Designing a minibinder against a DUF1016 family protein

The target is a DUF1016 family protein from Bacteroidota, and the sequence used here may be just one domain of it.

Target sequence: MEKNATNVVLVSEIKTLIEQSKQQLAVVVNATMSELYWRIGKRINQELIHLESNEKYGKQIVATLWRQLESEYGSSFSEKNLRRMMQFAKVFPDEKIVVSMIRNLSWSHIKELLQLDKTNFRVAEYLTLLPPQEVL

Starting binder, 74 residues: SFFKRLKSLFQTELQEIKESGDEDEYEIFQKFAKQLRSIMLSYRARRKKKKEENGEDDEEEEELDELLEFLSSV

Predicted complex (target, then binder):
Amino acid sequence: MEKNATNVVLVSEIKTLIEQSKQQLAVVVNATMSELYWRIGKRINQELIHLESNEKYGKQIVATLWRQLESEYGSSFSEKNLRRMMQFAKVFPDEKIVVSMIRNLSWSHIKELLQLDKTNFRVAEYLTLLPPQEVL
Amino acid sequence: SFFKRLKSLFQTELQEIKESGDEDEYEIFQKFAKQLRSIMLSYRARRKKKKEENGEDDEEEEELDELLEFLSSV
Repeated sequence: MEKNATNVVLVSEIKTLIEQSKQQLAVVVNATMSELYWRIGKRINQELIHLESNEKYGKQIVATLWRQLESEYGSSFSEKNLRRMMQFAKVFPDEKIVVSMIRNLSWSHIKELLQLDKTNFRVAEYLTLLPPQEVL
Repeated sequence: SFFKRLKSLFQTELQEIKESGDEDEYEIFQKFAKQLRSIMLSYRARRKKKKEENGEDDEEEEELDELLEFLSSV
């Protein structure tokens, strides 16, 4: 019984260390993945702007890109998720906001936020690559 | 309870920013709060037009209103 009190304190302290490390790791993972997905979306959006005068070529490259990414990196890079990454970069164009405020959200939560925003990036308008314009 | 989780998360973030005294981070938070508020207001308006029914939506609607109140106070 007397040694059990010491064991309880030791176990509690070790559990605290474990949970603190897990929580810190989760924060780093969320920030890393959120920023990665934002950067991917931004880069694809930039590429589609540069290819608007070559519509056929741009559509073929984009389709091939998404299939290759999904094949090599898995379902996280499905065409649907890539479109959500592209939307993410359109809705939140300011990198400082993404890195500072959104990093603690999981990708699942970010997708829920994007679903709440019905504005502006229907697939057809996105694929036509409108000229740069101010965000309203 | 997505809206309640968002509110709790960003209340904690705001408190940490205030404790640090980082004015640049506070300005970034204010910009974010304005943008998020705009998204949430637009969603609430569309939801009201789309559904008139009471009940289940009342709980989610209250959490949304609490989030909007928080965002407006920043």

The site is a mostly helical stretch of the target, from about V91 to N120, with F92 and L105 in loops. The binder meets it with its first and second helices. All structures and effects on binding here are computed, not measured: they reflect how a structure prediction model judges the interface. Each trial edits the running best, initially the starting binder.

Q: What does F2E do?

A: Binder F2, in the first helix, rests against target H109, E112 and L113. With glutamate there, the design is a far poorer predicted binder, and the model cannot place it reliably. The likely cost is trading a large nonpolar ring for a negative charge beside target E112.

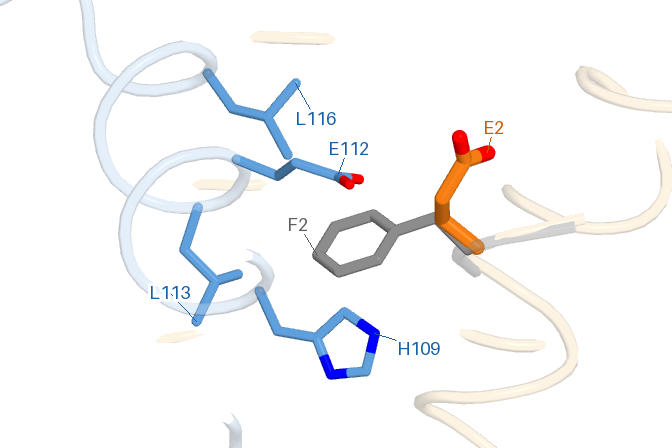
F2E overlaid on the earlier pose near target H109, E112, L113 and L116, with the old side chain gray, the new one orange and target residues blue. Only one of the repeated predictions is pictured each time, with dashes for its possible hydrogen bonds; only those that persist from model to model count as bonds in the text.

Q: How does F32L fare?

A: Binder F32, in the second helix, touches target F92, I97, M101 and I102. The variant ranks better and becomes the running best. Leucine keeps I97 and M101. Elsewhere, binder E25 gains a salt bridge to target R103, while binder I28 and F29 lose target M101. A smaller nonpolar side chain may let the helix settle more favorably.

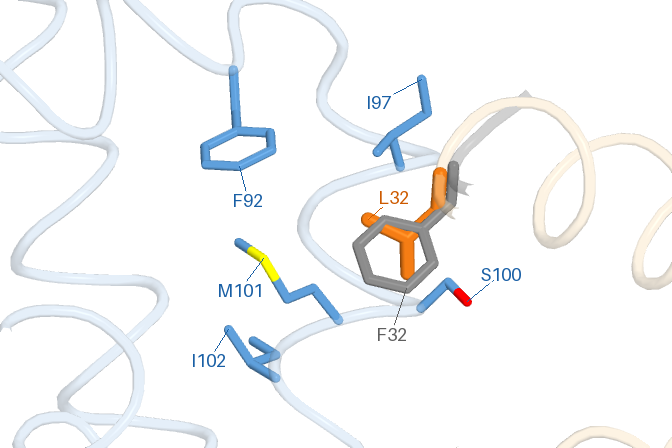
F32L with target F92, I97, S100, M101 and I102.

Q: What comes of R5L/I28L?

A: Binder R5 grazes target H109, and binder I28 lies against target K96 and I97. The pair ranks far worse. The new L5 sits against H109, but L28 keeps only K96. Losing the nonpolar I97 contact may matter, though such modest changes hardly explain so large a drop.

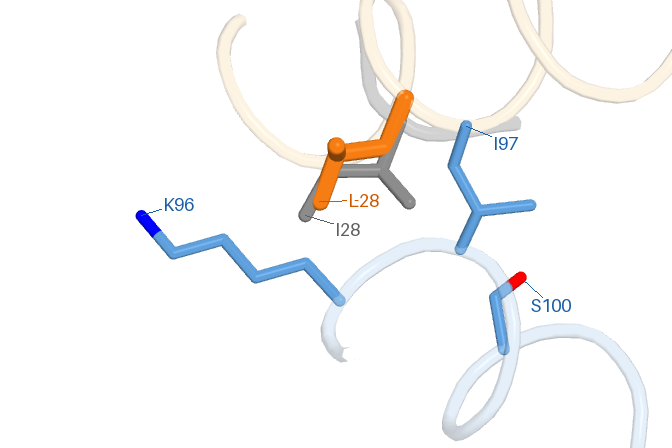
I28L with target K96, I97 and S100.

Q: And E13F/L32F?

A: Binder E13 forms a salt bridge with target R103 and a hydrogen bond with N104, while binder L32 contacts target I97 and M101. This is a far poorer predicted binder, with no dependable pose. It undoes the helpful edit at 32, and a rigid ring at 13 may also suit its polar neighbors badly.

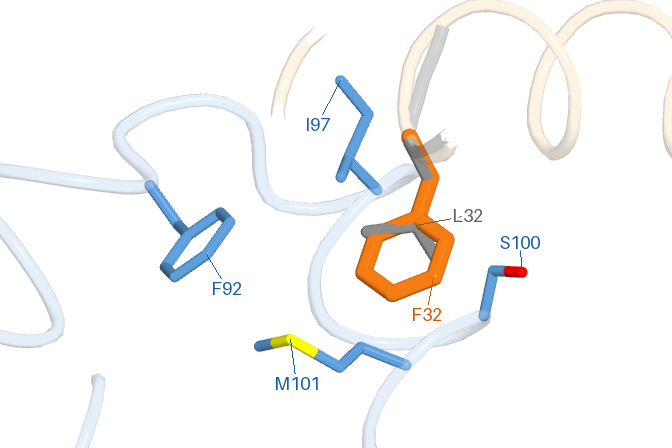
L32F overlaid on the earlier pose, with target F92, I97, S100 and M101.

Q: What happens with R5E/L6K?

A: Binder R5 brushes target H109, and binder L6 leans on target L105. The design ranks far worse, and its placement is uncertain. Lysine brings a charge to a nonpolar contact, and glutamate may be repelled by target E112. Either could be responsible.

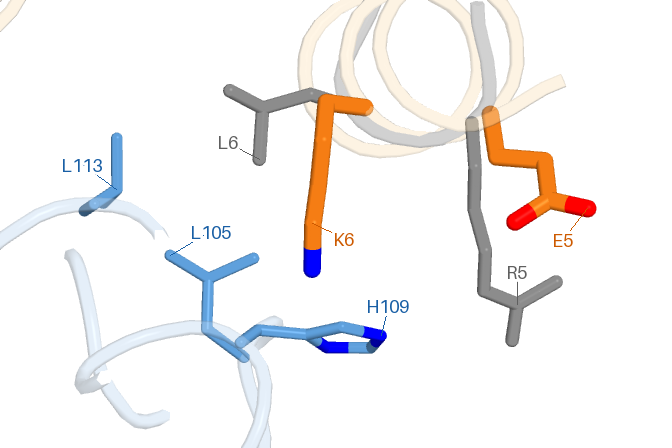
L6K and R5E overlaid on the earlier pose, with target L105, H109 and L113.

Q: Where does F2A/E25R/L32M/Y43F rank?

A: Binder F2 covers target H109, E112 and L113, and binder E25 pairs with target R103. Binder L32 meets target I97 and M101, and binder Y43 meets target L116. The variant ranks far worse, without a trustworthy pose. Removing the ring at 2 and setting a positive charge against R103 are both plausible causes.

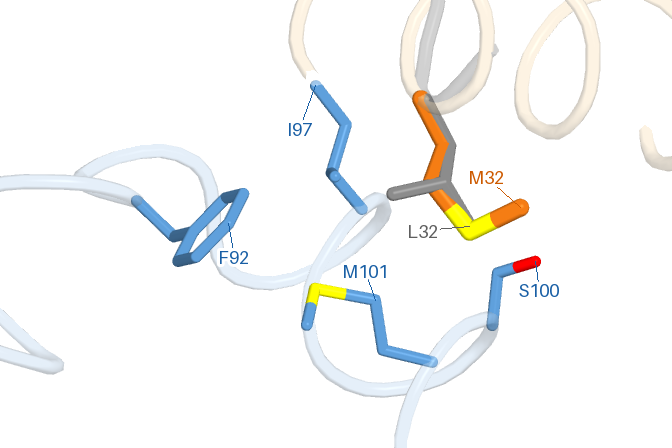
L32M with target F92, I97, S100 and M101.

Q: What about F3W/E25Q/L36A/Y43L?

A: Binder F3 and Y43 both touch target L116, binder E25 pairs with target R103, and binder L36 contacts target F92 and L113. The result is a far poorer predicted binder that the model cannot dock with confidence. Alanine may leave a nonpolar gap and glutamine cannot form the salt bridge, but neither is tested alone.

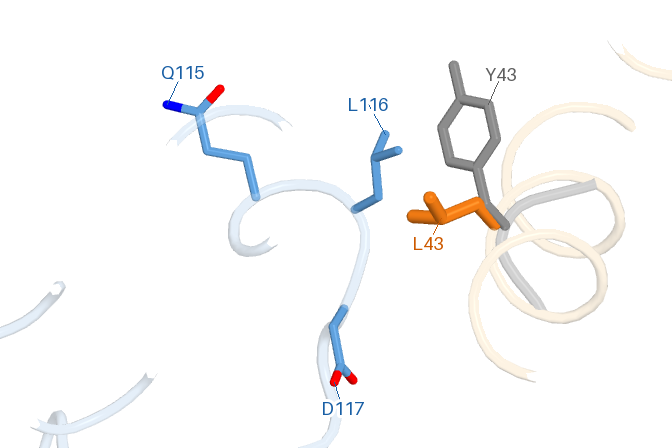
Y43L overlaid on the earlier pose, with target Q115, L116 and D117.

Q: What is the effect of F29S/R46L?

A: Binder F29 only skims target S100. Binder R46 donates a hydrogen bond to the backbone of target L116 and lies against K118. The edited design ranks far worse and finds no reliable placement. Leucine's side chain cannot make that bond, and serine might weaken the binder's own fold.

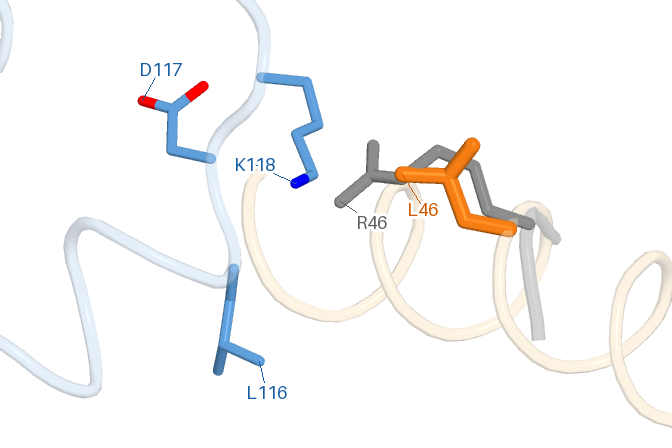
R46L overlaid on the earlier pose, with target L116, D117 and K118.

Q: How does L9I/S42R compare?

A: Binder L9 makes faint contact with target N104, L105 and H109, and binder S42 has no lasting partner. Together the edits give a better predicted binder, the new running best. I9 settles against N104 and L105, and R42 forms a salt bridge with target D117, though binder I39 loses target L116. The closer fit and the charge pair may both help.

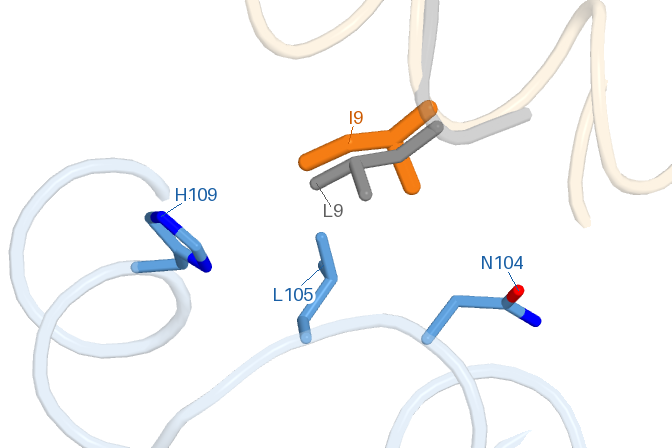
L9I with target N104, L105 and H109.

Q: What does F2M/Q35M/L36K/R42S bring?

A: Binder F2 now touches target L116 as well as H109, E112 and L113. Binder Q35 hydrogen-bonds to the backbone of target V91 and touches F92, binder L36 meets target L113, and binder R42 pairs with target D117. The set ranks far worse, leaving the pose in doubt. Likely costs include a lysine facing nonpolar L113 and the loss of the D117 charge pair.

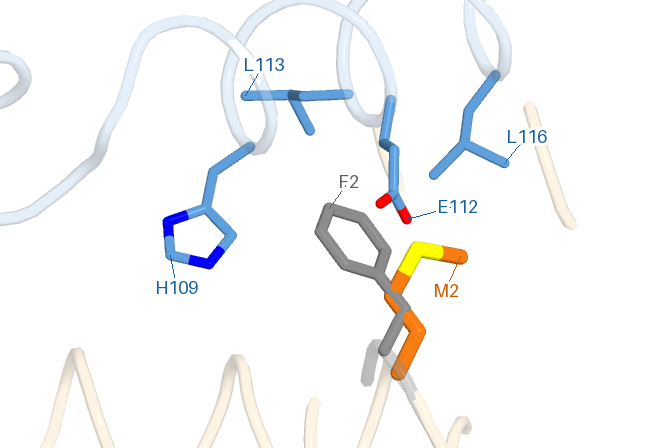
F2M overlaid on the earlier pose, with target H109, E112, L113 and L116.

Q: How does Q35V/R42T turn out?

A: Binder Q35 bonds to the target V91 backbone and touches F92, and binder R42 pairs with target D117. This variant ranks worse. V35 keeps F92 without the hydrogen bond, and T42 has no stable contact. Binder I39 regains target L116 as binder F2 loses it. The missing salt bridge is a plausible cause, although the edits are not separated.

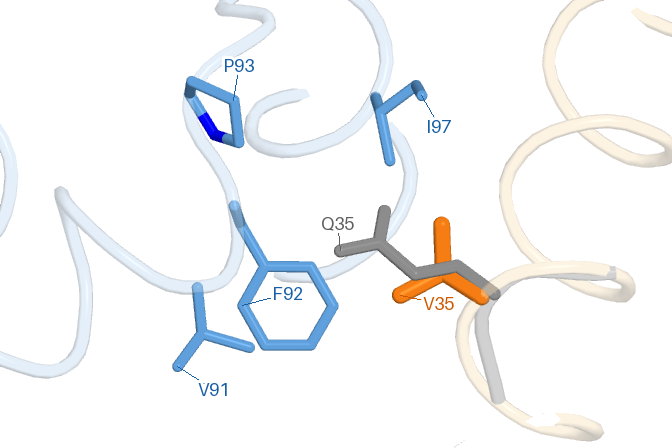
Q35V with target V91, F92, P93 and I97.

Q: What follows from F2K/I28V/Y43D/R46K?

A: Binder F2 spans target H109, E112, L113 and L116, and binder I28 touches target K96 and I97. Binder Y43 rests on target L116, whose backbone accepts a hydrogen bond from binder R46. The design is a far poorer predicted binder with no settled pose. Replacing both rings with charges probably suits the nonpolar patch around L116 poorly.

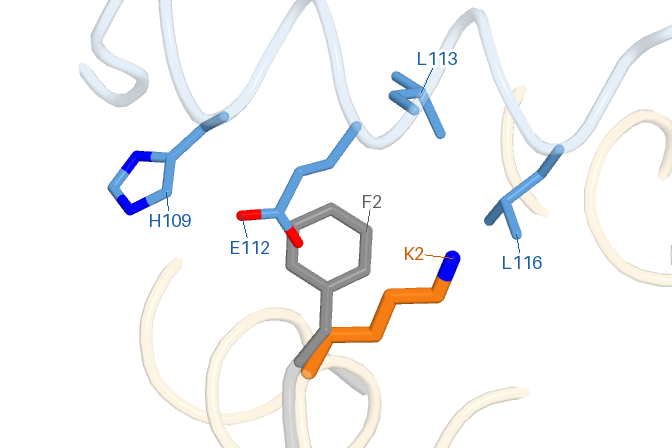
F2K overlaid on the earlier pose, with target H109, E112, L113 and L116.

Q: And F2R/Q35R/I39Q/R46E?

A: Binder F2 lies on the patch around target L113, binder Q35 and R46 bond to the backbone at target V91 and L116 respectively, and binder I39 touches target F92 and D117. The combination ranks far worse and cannot be confidently placed. It removes nonpolar surface, and glutamate at 46 cannot donate the backbone bond, so several causes are possible.

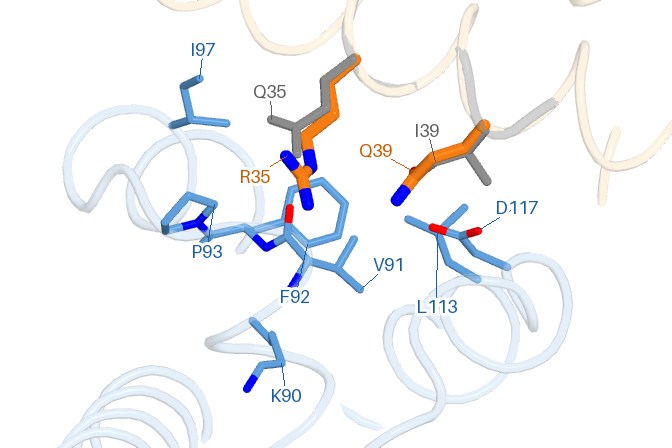
Q35R and I39Q overlaid on the earlier pose, with target K90, V91, F92, P93, I97, L113 and D117.

Q: How does L6I/Q35M/I39N/R46E do?

A: Binder L6 touches target L105, binder Q35 and I39 both meet target F92, and Q35 and binder R46 make their backbone hydrogen bonds. Here the model gives no firm pose, and the variant ranks far worse. As in the previous trial, 39 turns polar and 46 negative, which makes those changes suspects.

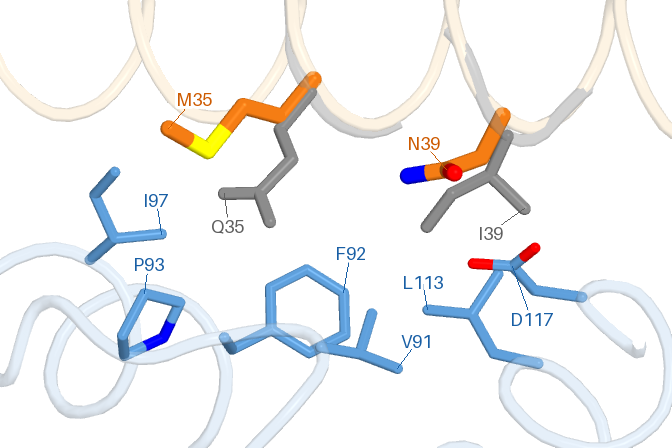
I39N and Q35M overlaid on the earlier pose, with target V91, F92, P93, I97, L113 and D117.

Q: What happens with K31L/L32F/M40F/R46L?

A: Binder K31 touches target I97, binder L32 meets target I97, S100 and M101, and binder M40 and R46 engage target L116. The outcome is a far poorer predicted binder of uncertain placement. Added rings may crowd the interface, and the hydrogen bond donor at 46 is gone.

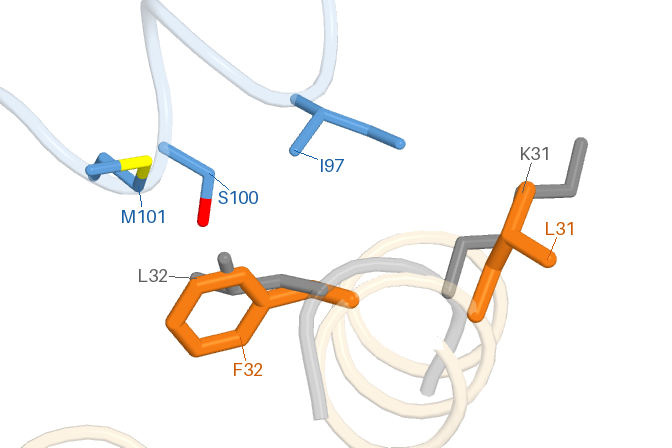
L32F and K31L overlaid on the earlier pose, with target I97, S100 and M101.

Q: What does F10D/K31M do?

A: Binder F10 sits against target L105, and binder K31 against target I97. The pair ranks far worse, with no reliable pose. Methionine could plausibly mimic lysine's nonpolar stem, so a charged aspartate beside L105 seems the likelier problem.

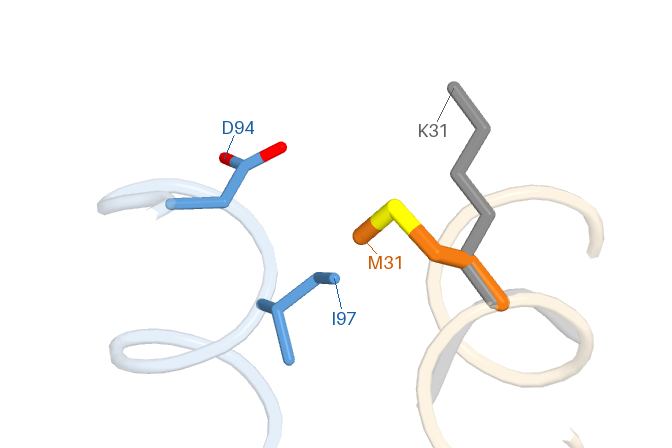
K31M overlaid on the earlier pose, with target D94 and I97.

Q: How does F2V/F10L/L36M/I39V fare?

A: Binder F2 and L36 share target L113, binder F10 touches target L105, and binder I39 meets target F92 and D117. This design ranks far worse, and its pose is unresolved. Every replacement is nonpolar but most are smaller, suggesting that size and shape matter too.

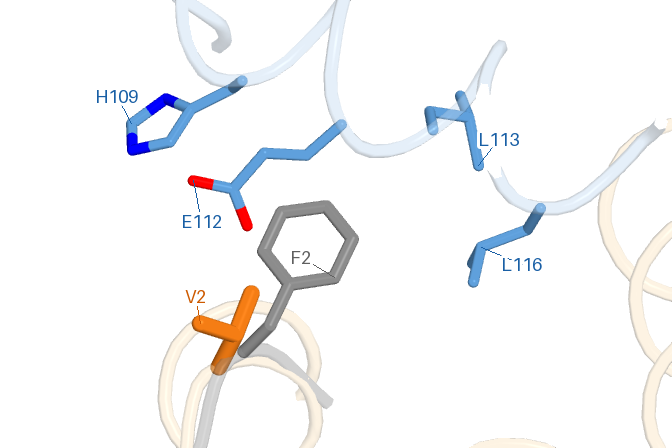
F2V overlaid on the earlier pose, with target H109, E112, L113 and L116.

Q: What comes of L6I/K31F/L32A/L36M?

A: Binder L6 contacts target L105, binder K31 and L32 share target I97, and binder L36 contacts target L113. L32 also reaches target S100 and M101. The variant is a far poorer predicted binder, lacking a dependable placement. Alanine may be too small at 32, though the other edits could contribute.

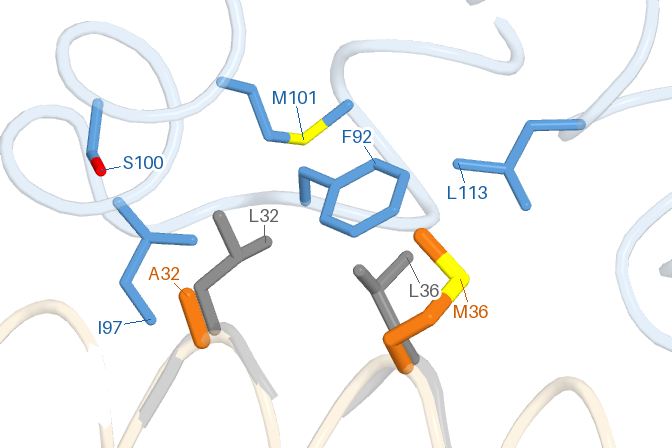
L32A and L36M overlaid on the earlier pose, with target F92, I97, S100, M101 and L113.

Q: Where does S8P/E13M/D24E/Q35I rank?

A: Binder S8 and D24 have no regular target partner, binder E13 touches target N104, and binder Q35 bonds to the target V91 backbone and touches F92. The design ranks better and becomes the running best. P8 still has no partner, M13 keeps N104, and I35 keeps F92 without the hydrogen bond. E24 forms a salt bridge with target K96. Binder L32 gains target F92, while binder L6 loses target L105. Glutamate's longer reach and more nonpolar contact around F92 may explain the gain, but no edit is isolated.

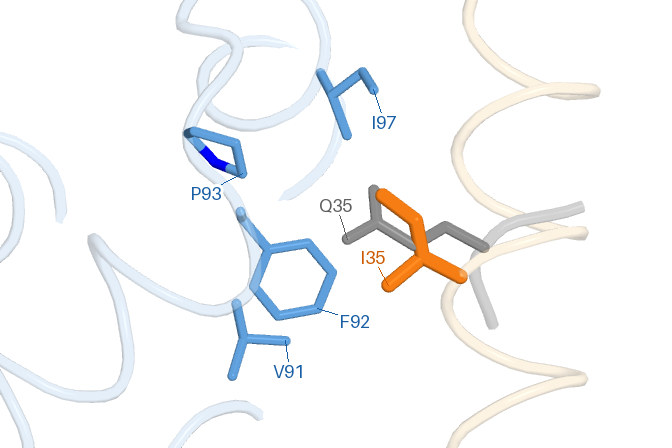
Q35I with target V91, F92, P93 and I97.

That design is the overall best, carrying S8P/L9I/E13M/D24E/F32L/Q35I/S42R. It is a far better predicted binder than the start, and its modelled interface is confident.

Final sequence: SFFKRLKPIFQTMLQEIKESGDEEEYEIFQKLAKILRSIMLRYRARRKKKKEENGEDDEEEEELDELLEFLSSV

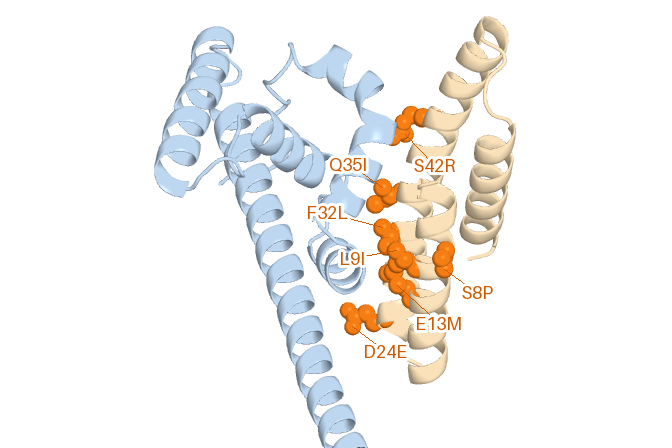
The final complex, with the target pale blue, the binder pale orange and side chains that differ from the start as orange spheres.

The predictions favor close nonpolar contact across the site. Binder F2, F3, L6, L36, M40 and Y43 cover target L113 and L116, binder I9 and F10 meet target L105, and binder I28, L32 and I35 cover the region of target F92, I97 and M101. The single edits give the clearest evidence: phenylalanine is strongly favored over glutamate at binder position 2, and leucine over phenylalanine at 32.

Around these contacts, the predictions favor complementary charges: binder R5 with target E112, binder E24 with target K96, binder E25 with target R103, and binder R42 with target D117. Binder R46 hydrogen-bonds to target T119 and the L116 backbone, whereas the bond from binder position 35 appears dispensable.

The predictions argue against replacing binder F2 or R46, putting charges at binder positions 6, 10, 36 or 43, and shrinking the nonpolar contacts at 32 or 36 to alanine. Apart from F2E, these warnings come from combined edits, so the blame on any one position remains an inference.